The target was a DEAD/DEAH box helicase from Succinatimonas hippei, possibly just one domain of it. The binding site combined a stretch of helical surface, an exposed strand near the end of the chain, and neighbouring loops. The binder was a 79-residue minibinder. The structures and effects on binding described here may be plausible, but all were computed and none was measured.

Target sequence: MYVTFNAKSDSAELLSNILIFDSARNNLIVKDILDCVDCFNTILVLTERKSHIDVFYQYLKGQCQVVAICGEDSQKSRMQKFNQIKKGDFTVVLSTGQFFGEGVDISTIECLFIVYPFSFKGKLVQYIGRVMRSKNSPCVYDY

Starting binder sequence: MEIINRRFYGPYSFDEMIERIEKGDADNSEVLHFIIMVVLYGVSLEEKKRLFEVVRKHPYNSLVLFALKILEERIKEQQ

Computed backbone of the complex, before any changes:
Amino acid sequence: MYVTFNAKSDSAELLSNILIFDSARNNLIVKDILDCVDCFNTILVLTERKSHIDVFYQYLKGQCQVVAICGEDSQKSRMQKFNQIKKGDFTVVLSTGQFFGEGVDISTIECLFIVYPFSFKGKLVQYIGRVMRSKNSPCVYDY
Amino acid sequence: MEIINRRFYGPYSFDEMIERIEKGDADNSEVLHFIIMVVLYGVSLEEKKRLFEVVRKHPYNSLVLFALKILEERIKEQQ
Repeated sequence: MYVTFNAKSDSAELLSNILIFDSARNNLIVKDILDCVDCFNTILVLTERKSHIDVFYQYLKGQCQVVAICGEDSQKSRMQKFNQIKKGDFTVVLSTGQFFGEGVDISTIECLFIVYPFSFKGKLVQYIGRVMRSKNSPCVYDY
Repeated sequence: MEIINRRFYGPYSFDEMIERIEKGDADNSEVLHFIIMVVLYGVSLEEKKRLFEVVRKHPYNSLVLFALKILEERIKEQQ
């Protein structure tokens, strides 16, 4: 059987980078996050790209208790971060969706920032939305 | 649950946004972000064609035109 693979289009990656590195958009998101840190115990900022996490971490470090979680963390490091989140050591969690594939309970998340385009039919966003609905006054910022 | 819409192109449906672009009510930033979202989401070929046709009628900046060219390439790939 003969199988042909087409190369992935680089043009969609260029548009993704335009979005990720848009300073006006990122500044709006950061301002909204910082306005929320006194209102919620735990805020999740959800994106698809590590480079996007790095952008927000540089803006937010030193201004709030922020932690970054992505698939490049060692398993030991990620588990330590999860334990600290559960203990309330961090207010803002910057993460990609890979974080949830390890069975971490996100029931403590009170506010969700969707800062990258996800399909609304995606199982991850639907799962997070259901878990958050079991809380009083859950909030979602959609960018 | 409260949903707060912060999208640069506002809380508009696809059809509402097409109407705003046609009337010239959308600026460069709104149109750029709408094209990016359309390319990254899987919208229909017909929806992509409608967006392409209304955007090209207006004098948008070079970044919008770059995104529009990419949208056009996506349309051609689906035909």

In the starting model, the binder's first strand paired with the target's strand through backbone hydrogen bonds at V140 and D142. Just beyond it, binder R6 and R7 formed salt bridges with target D32 and D142, respectively. The binder's second and fourth helices covered the target's helical surface around L15 and I18, and the second also reached the target loop from P117 to S119.

The first candidate, I4E+R7E, scored far below the starting design. Binder I4 had rested against target C139 and Y141 within the strand pairing, and R7 had been bridged to target D142. With both changed to glutamate, the binder could not be placed reliably. A charge in a hydrophobic spot and repulsion from D142 were both plausible causes, but the pair could not be separated.

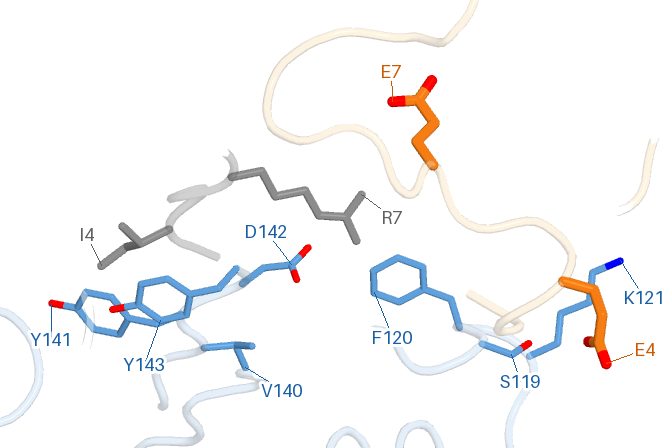
I4E+R7E laid onto the earlier pose near target V140, Y141, D142 and Y143, with old side chains in gray, new ones in orange and target residues in blue. The close-ups each come from a single predicted structure, whose polar contacts are dashed; a bond that most other predictions lack is treated as absent in the text.

With S13T, computed binding went down. Neither serine nor threonine at this binder loop position made lasting contact with the target. Elsewhere, binder M37 shifted from target P117 to L19, and binder F8 and F66 lost touch with target R25 and I18, while other contacts formed. Any effect of the added methyl group was presumably indirect.

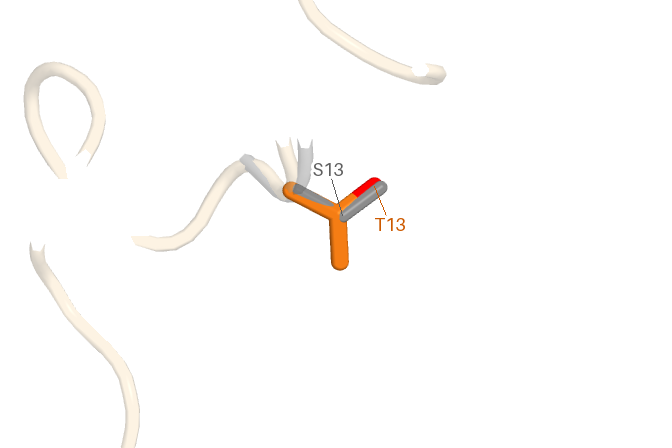
S13T, with the old binder laid onto the new pose and no target residue close enough to draw.

For R7S+M37N, predicted affinity was higher. Serine at binder position 7 gave up the salt bridge to target D142 but stayed against Y143, while asparagine in the second helix touched target P117 as methionine had. The salt bridge was therefore dispensable in this combination. The contacts did not explain the gain, and neither mutation could be credited alone. This became the best design so far, and both were carried forward.

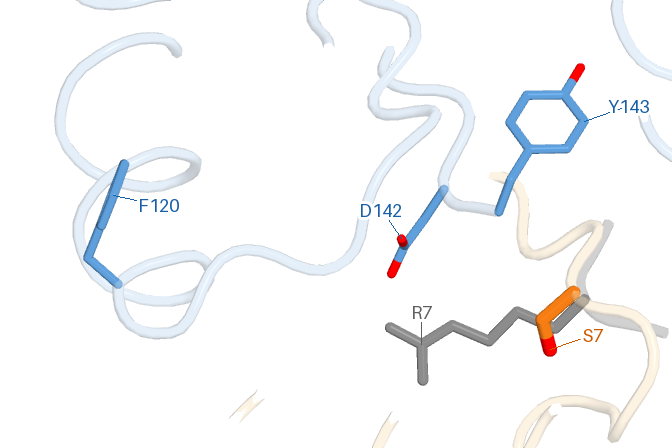
The R7S mutation beside target F120, D142 and Y143.

M1W left the modelled interaction about as strong as before. Methionine at the binder's tip had lain against target G129, P138 and V140, and tryptophan retained P138 and V140. The large ring apparently found room but nothing extra to grip, so methionine stayed.

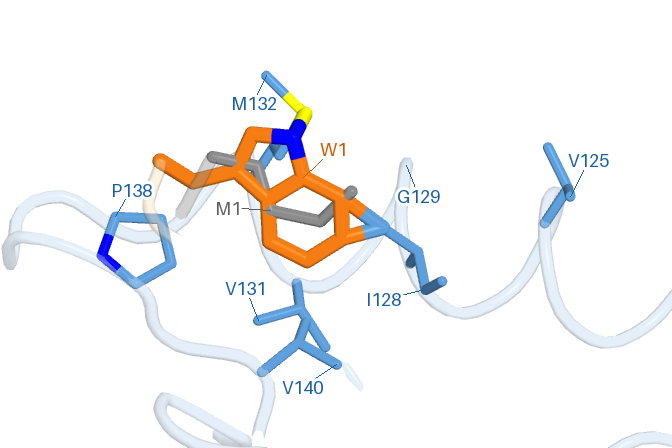
M1W among target I128, G129, P138 and V140.

E2Q was expected neither to help nor to hurt. Glutamine in the binder's first strand made the same backbone hydrogen bonds to target P138 and V140 as glutamate, which suggested that the charge mattered little. A hydrogen bond from binder E73 to target S11 disappeared without evident cost. The mutation was not kept.

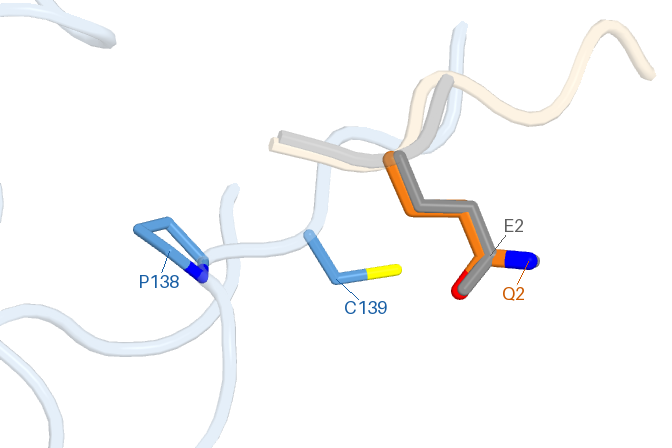
E2Q next to target P138 and C139.

I70L, in the binder's fourth helix, weakened the modelled interaction. Isoleucine had sat against target S11 and L15, and leucine reached L14 as well. However, binder F66 lost its own contact with L14, and binder E73 lost its hydrogen bond to S11. Moving the side chain's branch point outward may have crowded the neighbours, so isoleucine remained.

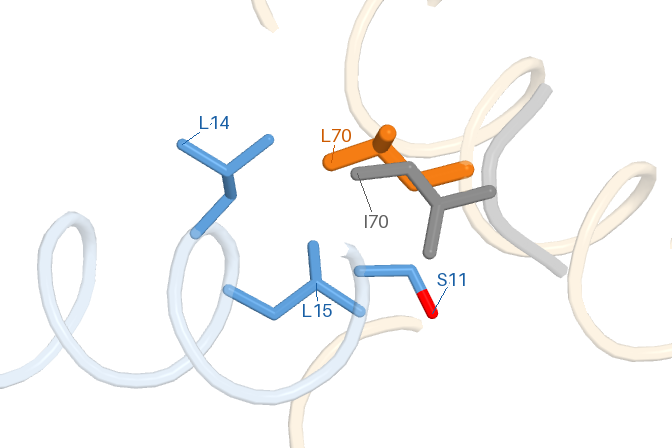
I70L facing target S11, L14 and L15.

The candidate carrying S29R scored above the best design so far and took its place. Serine in the binder's second helix had made no consistent contact, and arginine only grazed target A24. Binder H33, a turn along the helix, now pressed against target D22 in addition to hydrogen bonding with it. A positive charge near that aspartate may have helped, although the arginine formed no salt bridge in this model.

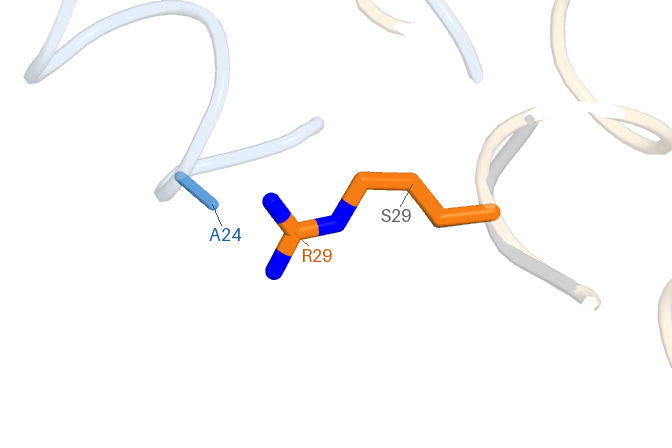
S29R near target A24.

Computed binding fell with N37D. Aspartate touched target P117 just as the binder's asparagine had. Binder L40 picked up target Y116, while binder E77 lost target K8. Because the two side chains are almost the same shape, the likely problem was a negative charge against the nonpolar proline ring, with no partner to compensate. Asparagine was retained.

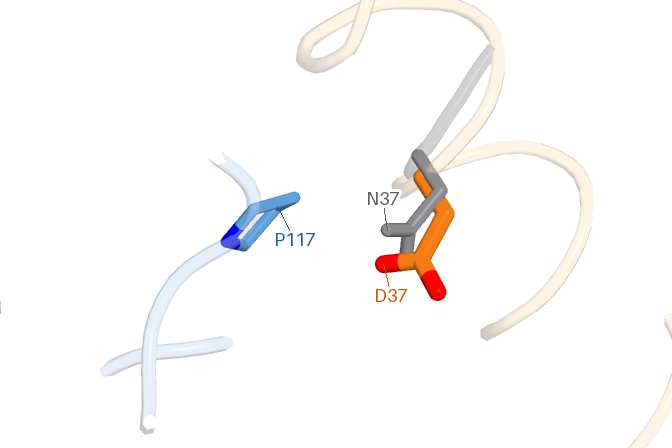
N37D against target P117.

Reversing a charge with E2K made no real difference to predicted affinity. The backbone hydrogen bonds to target P138 and V140 survived, and binder L40 again gained target Y116. As with glutamine, this strand position seemed to work through its main chain, and glutamate stayed.

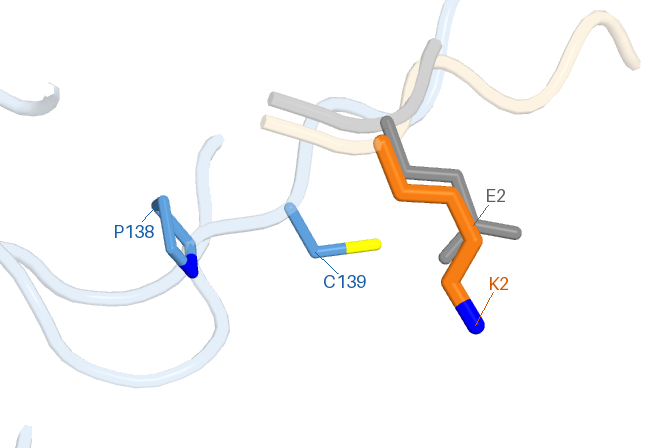
E2K alongside target P138 and C139.

H33Y scored about level with the best design so far. Tyrosine in the binder's second helix preserved histidine's hydrogen bond and close contact with target D22, and extended to target L19 and R25. Binder L40 gained target Y116, but binder F8 lost target A24. The wider footprint brought no net predicted benefit and was not adopted.

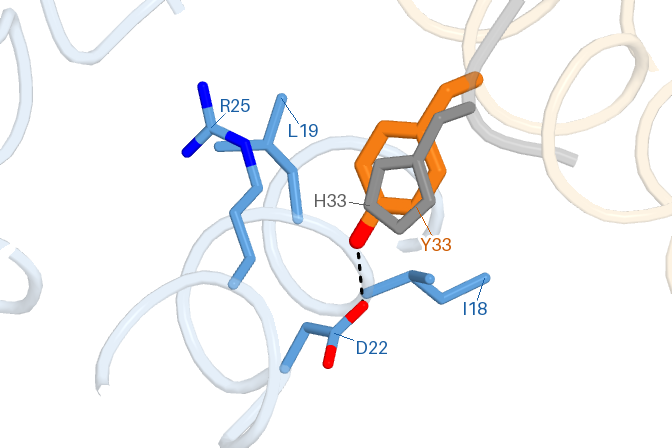
H33Y near target I18, L19, D22 and R25.

At the same position, H33N was expected to hurt badly. Where histidine had held target D22, the asparagine variant gave no dependable bound arrangement at all. Asparagine can donate a hydrogen bond, but it is shorter and has no ring. Since histidine and tyrosine both served, the position probably needed an aromatic side chain with enough reach to bond to the aspartate.

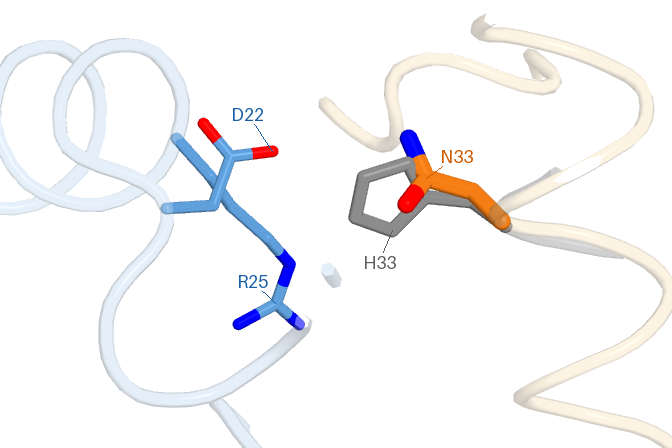
H33N with target D22 and R25.

Predicted affinity was much lower for I36V. Isoleucine in the binder's second helix had nestled among target L15, I18 and L19, and valine, one carbon smaller, no longer reached I18. Farther away, binder Y41 gained target P117 and binder M1 lost target G129. So large a penalty for so small a change suggested that this hydrophobic patch had to be filled closely.

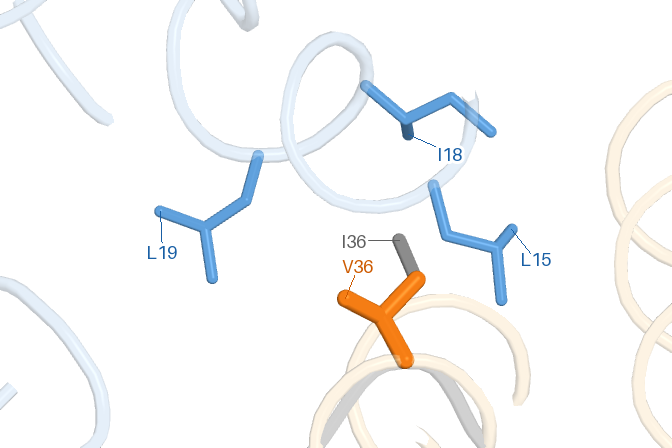
I36V against target L15, I18 and L19.

Y41R made the modelled interaction stronger. Tyrosine in the binder's second helix had contacted target F118 and S119, whereas arginine lay along P117 and F118, and neighbouring binder L40 gained target Y116. Arginine's long, flexible chain may have followed this loop better than a rigid ring, and no salt bridge appeared. The L40 contact was unlikely to be the whole explanation, having also turned up in candidates that gained nothing. Y41R joined the best design so far.

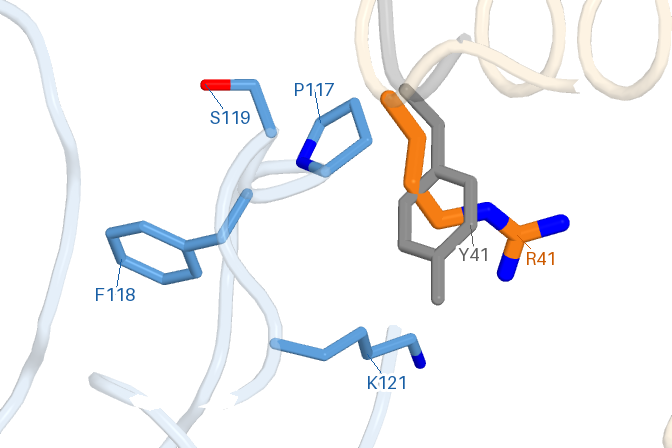
Y41R by target P117, F118, S119 and K121.

Computed binding held steady with E77Q. In the binder's fourth helix, glutamine touched target K8 as glutamate had, while binder R6 lost contact with target L28. An opposite charge beside that lysine apparently contributed little, and the mutation was set aside.

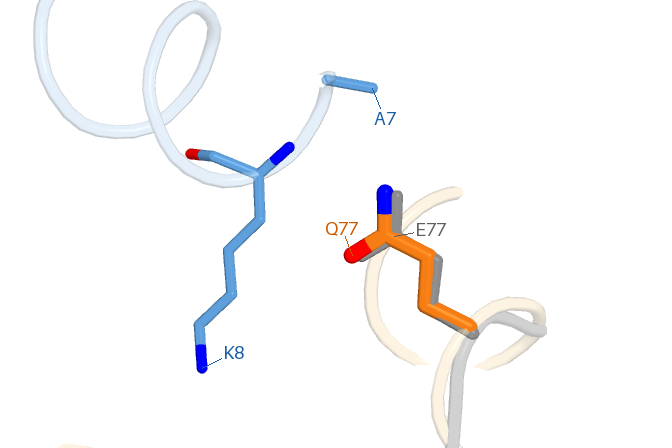
E77Q beside target A7 and K8.

I70V also left predicted affinity essentially unchanged. Valine kept the binder's contacts with target S11 and L15. The same shortening that had been so costly at position 36 was tolerated here. Valine and isoleucine both branch close to the backbone, unlike leucine, so shape seemed to matter more than size. Isoleucine was kept.

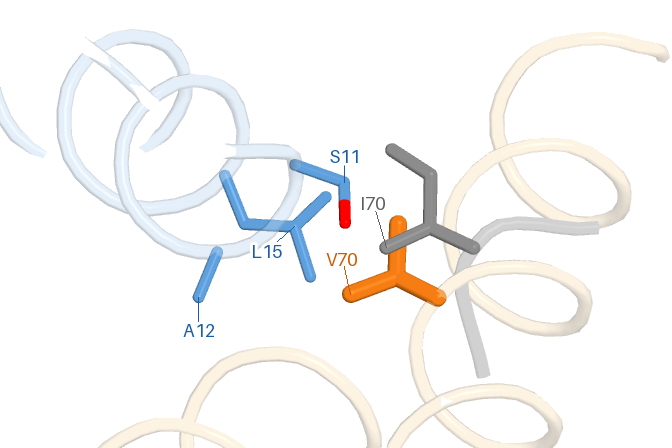
I70V facing target S11, A12 and L15.

E77R scored much the same as the best design so far. Arginine gave up the contact with target K8 and found no stable replacement, and binder R6 again lost target L28. Together with the glutamine result, this suggested that binder position 77 was peripheral. It remained glutamate.

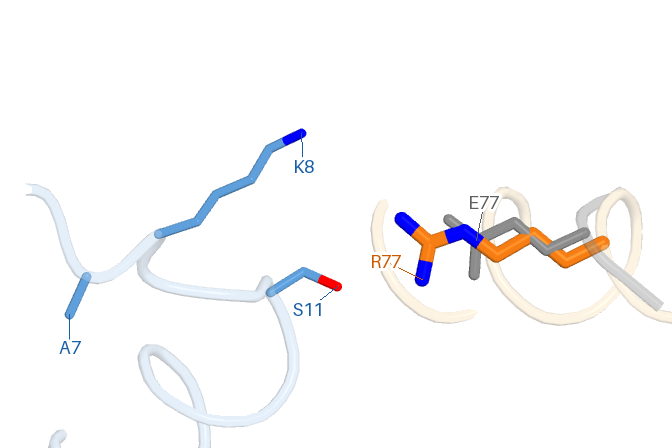
E77R near target A7, K8 and S11.

For I4F+N5Y, computed binding went down. Binder I4 had fitted against target C139 and Y141 and made backbone hydrogen bonds to V140 and D142, but phenylalanine merely brushed D142. Tyrosine at position 5 skimmed D142 as asparagine had. Binder M1, E2 and L40 also lost contacts, with target V140, P138 and Y116 respectively. New contacts from binder H33 and a salt bridge from binder R29 to target D22 did not make up the difference. The added bulk seemed to pry the strands apart, though neither mutation could be blamed alone, and both were dropped.

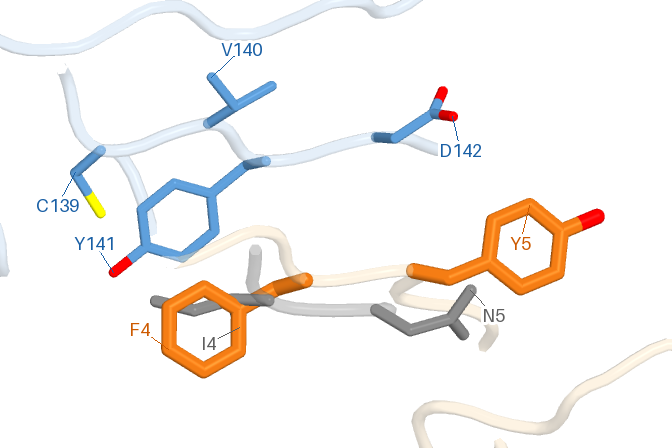
I4F+N5Y along target C139, V140, Y141 and D142.

With E2V, the modelled interaction was neither noticeably stronger nor weaker. Valine maintained the backbone hydrogen bonds to target P138 and V140. Acidic, neutral polar, basic and hydrophobic side chains had now all performed alike at this binder position, and glutamate was left in place.

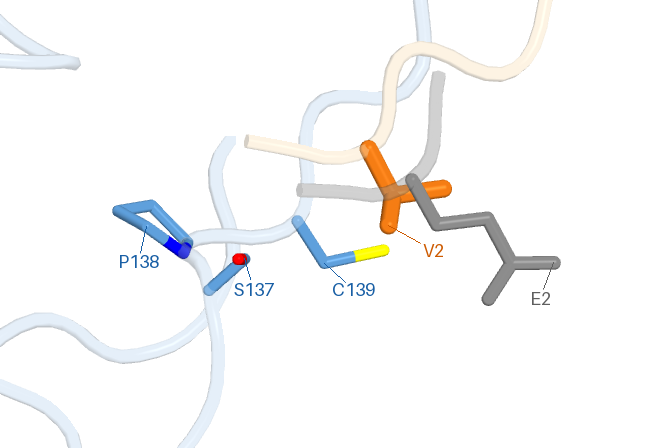
E2V next to target S137, P138 and C139.

The best design overall carried R7S+S29R+M37N+Y41R. It scored far above the starting design, and its interface was predicted with confidence.

Final binder sequence: MEIINRSFYGPYSFDEMIERIEKGDADNREVLHFIINVVLRGVSLEEKKRLFEVVRKHPYNSLVLFALKILEERIKEQQ

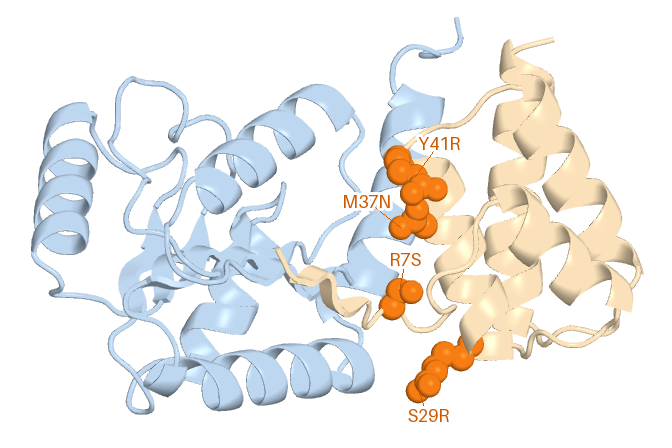
The whole final complex, with the target in pale blue, the binder in pale orange and the side chains that differ from the start as orange spheres.

Taken together, the predictions favored a binder that filled the target's hydrophobic helical patch closely. Binder position 36 needed the full reach of isoleucine against target L15, I18 and L19, and position 70 preferred isoleucine or valine to leucine. Binder V39, L40 and F66 completed that surface but were never varied. At target D22, the models favored a ring able to hydrogen bond, histidine or tyrosine at binder position 33, with arginine nearby at 29. Against target P117 and F118, they favored an uncharged residue at binder position 37 and arginine over tyrosine at 41.

The predictions also favored intact strand pairing with target V140 and D142, with isoleucine at binder position 4, although that residue was only ever changed alongside another. Binder R6 retained its salt bridge to target D32, while serine sufficed at position 7. Binder positions 1, 2 and 77 accepted every replacement tried. The changes to avoid, by these predictions, were shrinking binder residue 33 or 36, placing aspartate against target P117, putting paired acidic or bulky substitutions in and beside the binder's first strand, and introducing threonine at binder position 13, even though it lay away from the interface.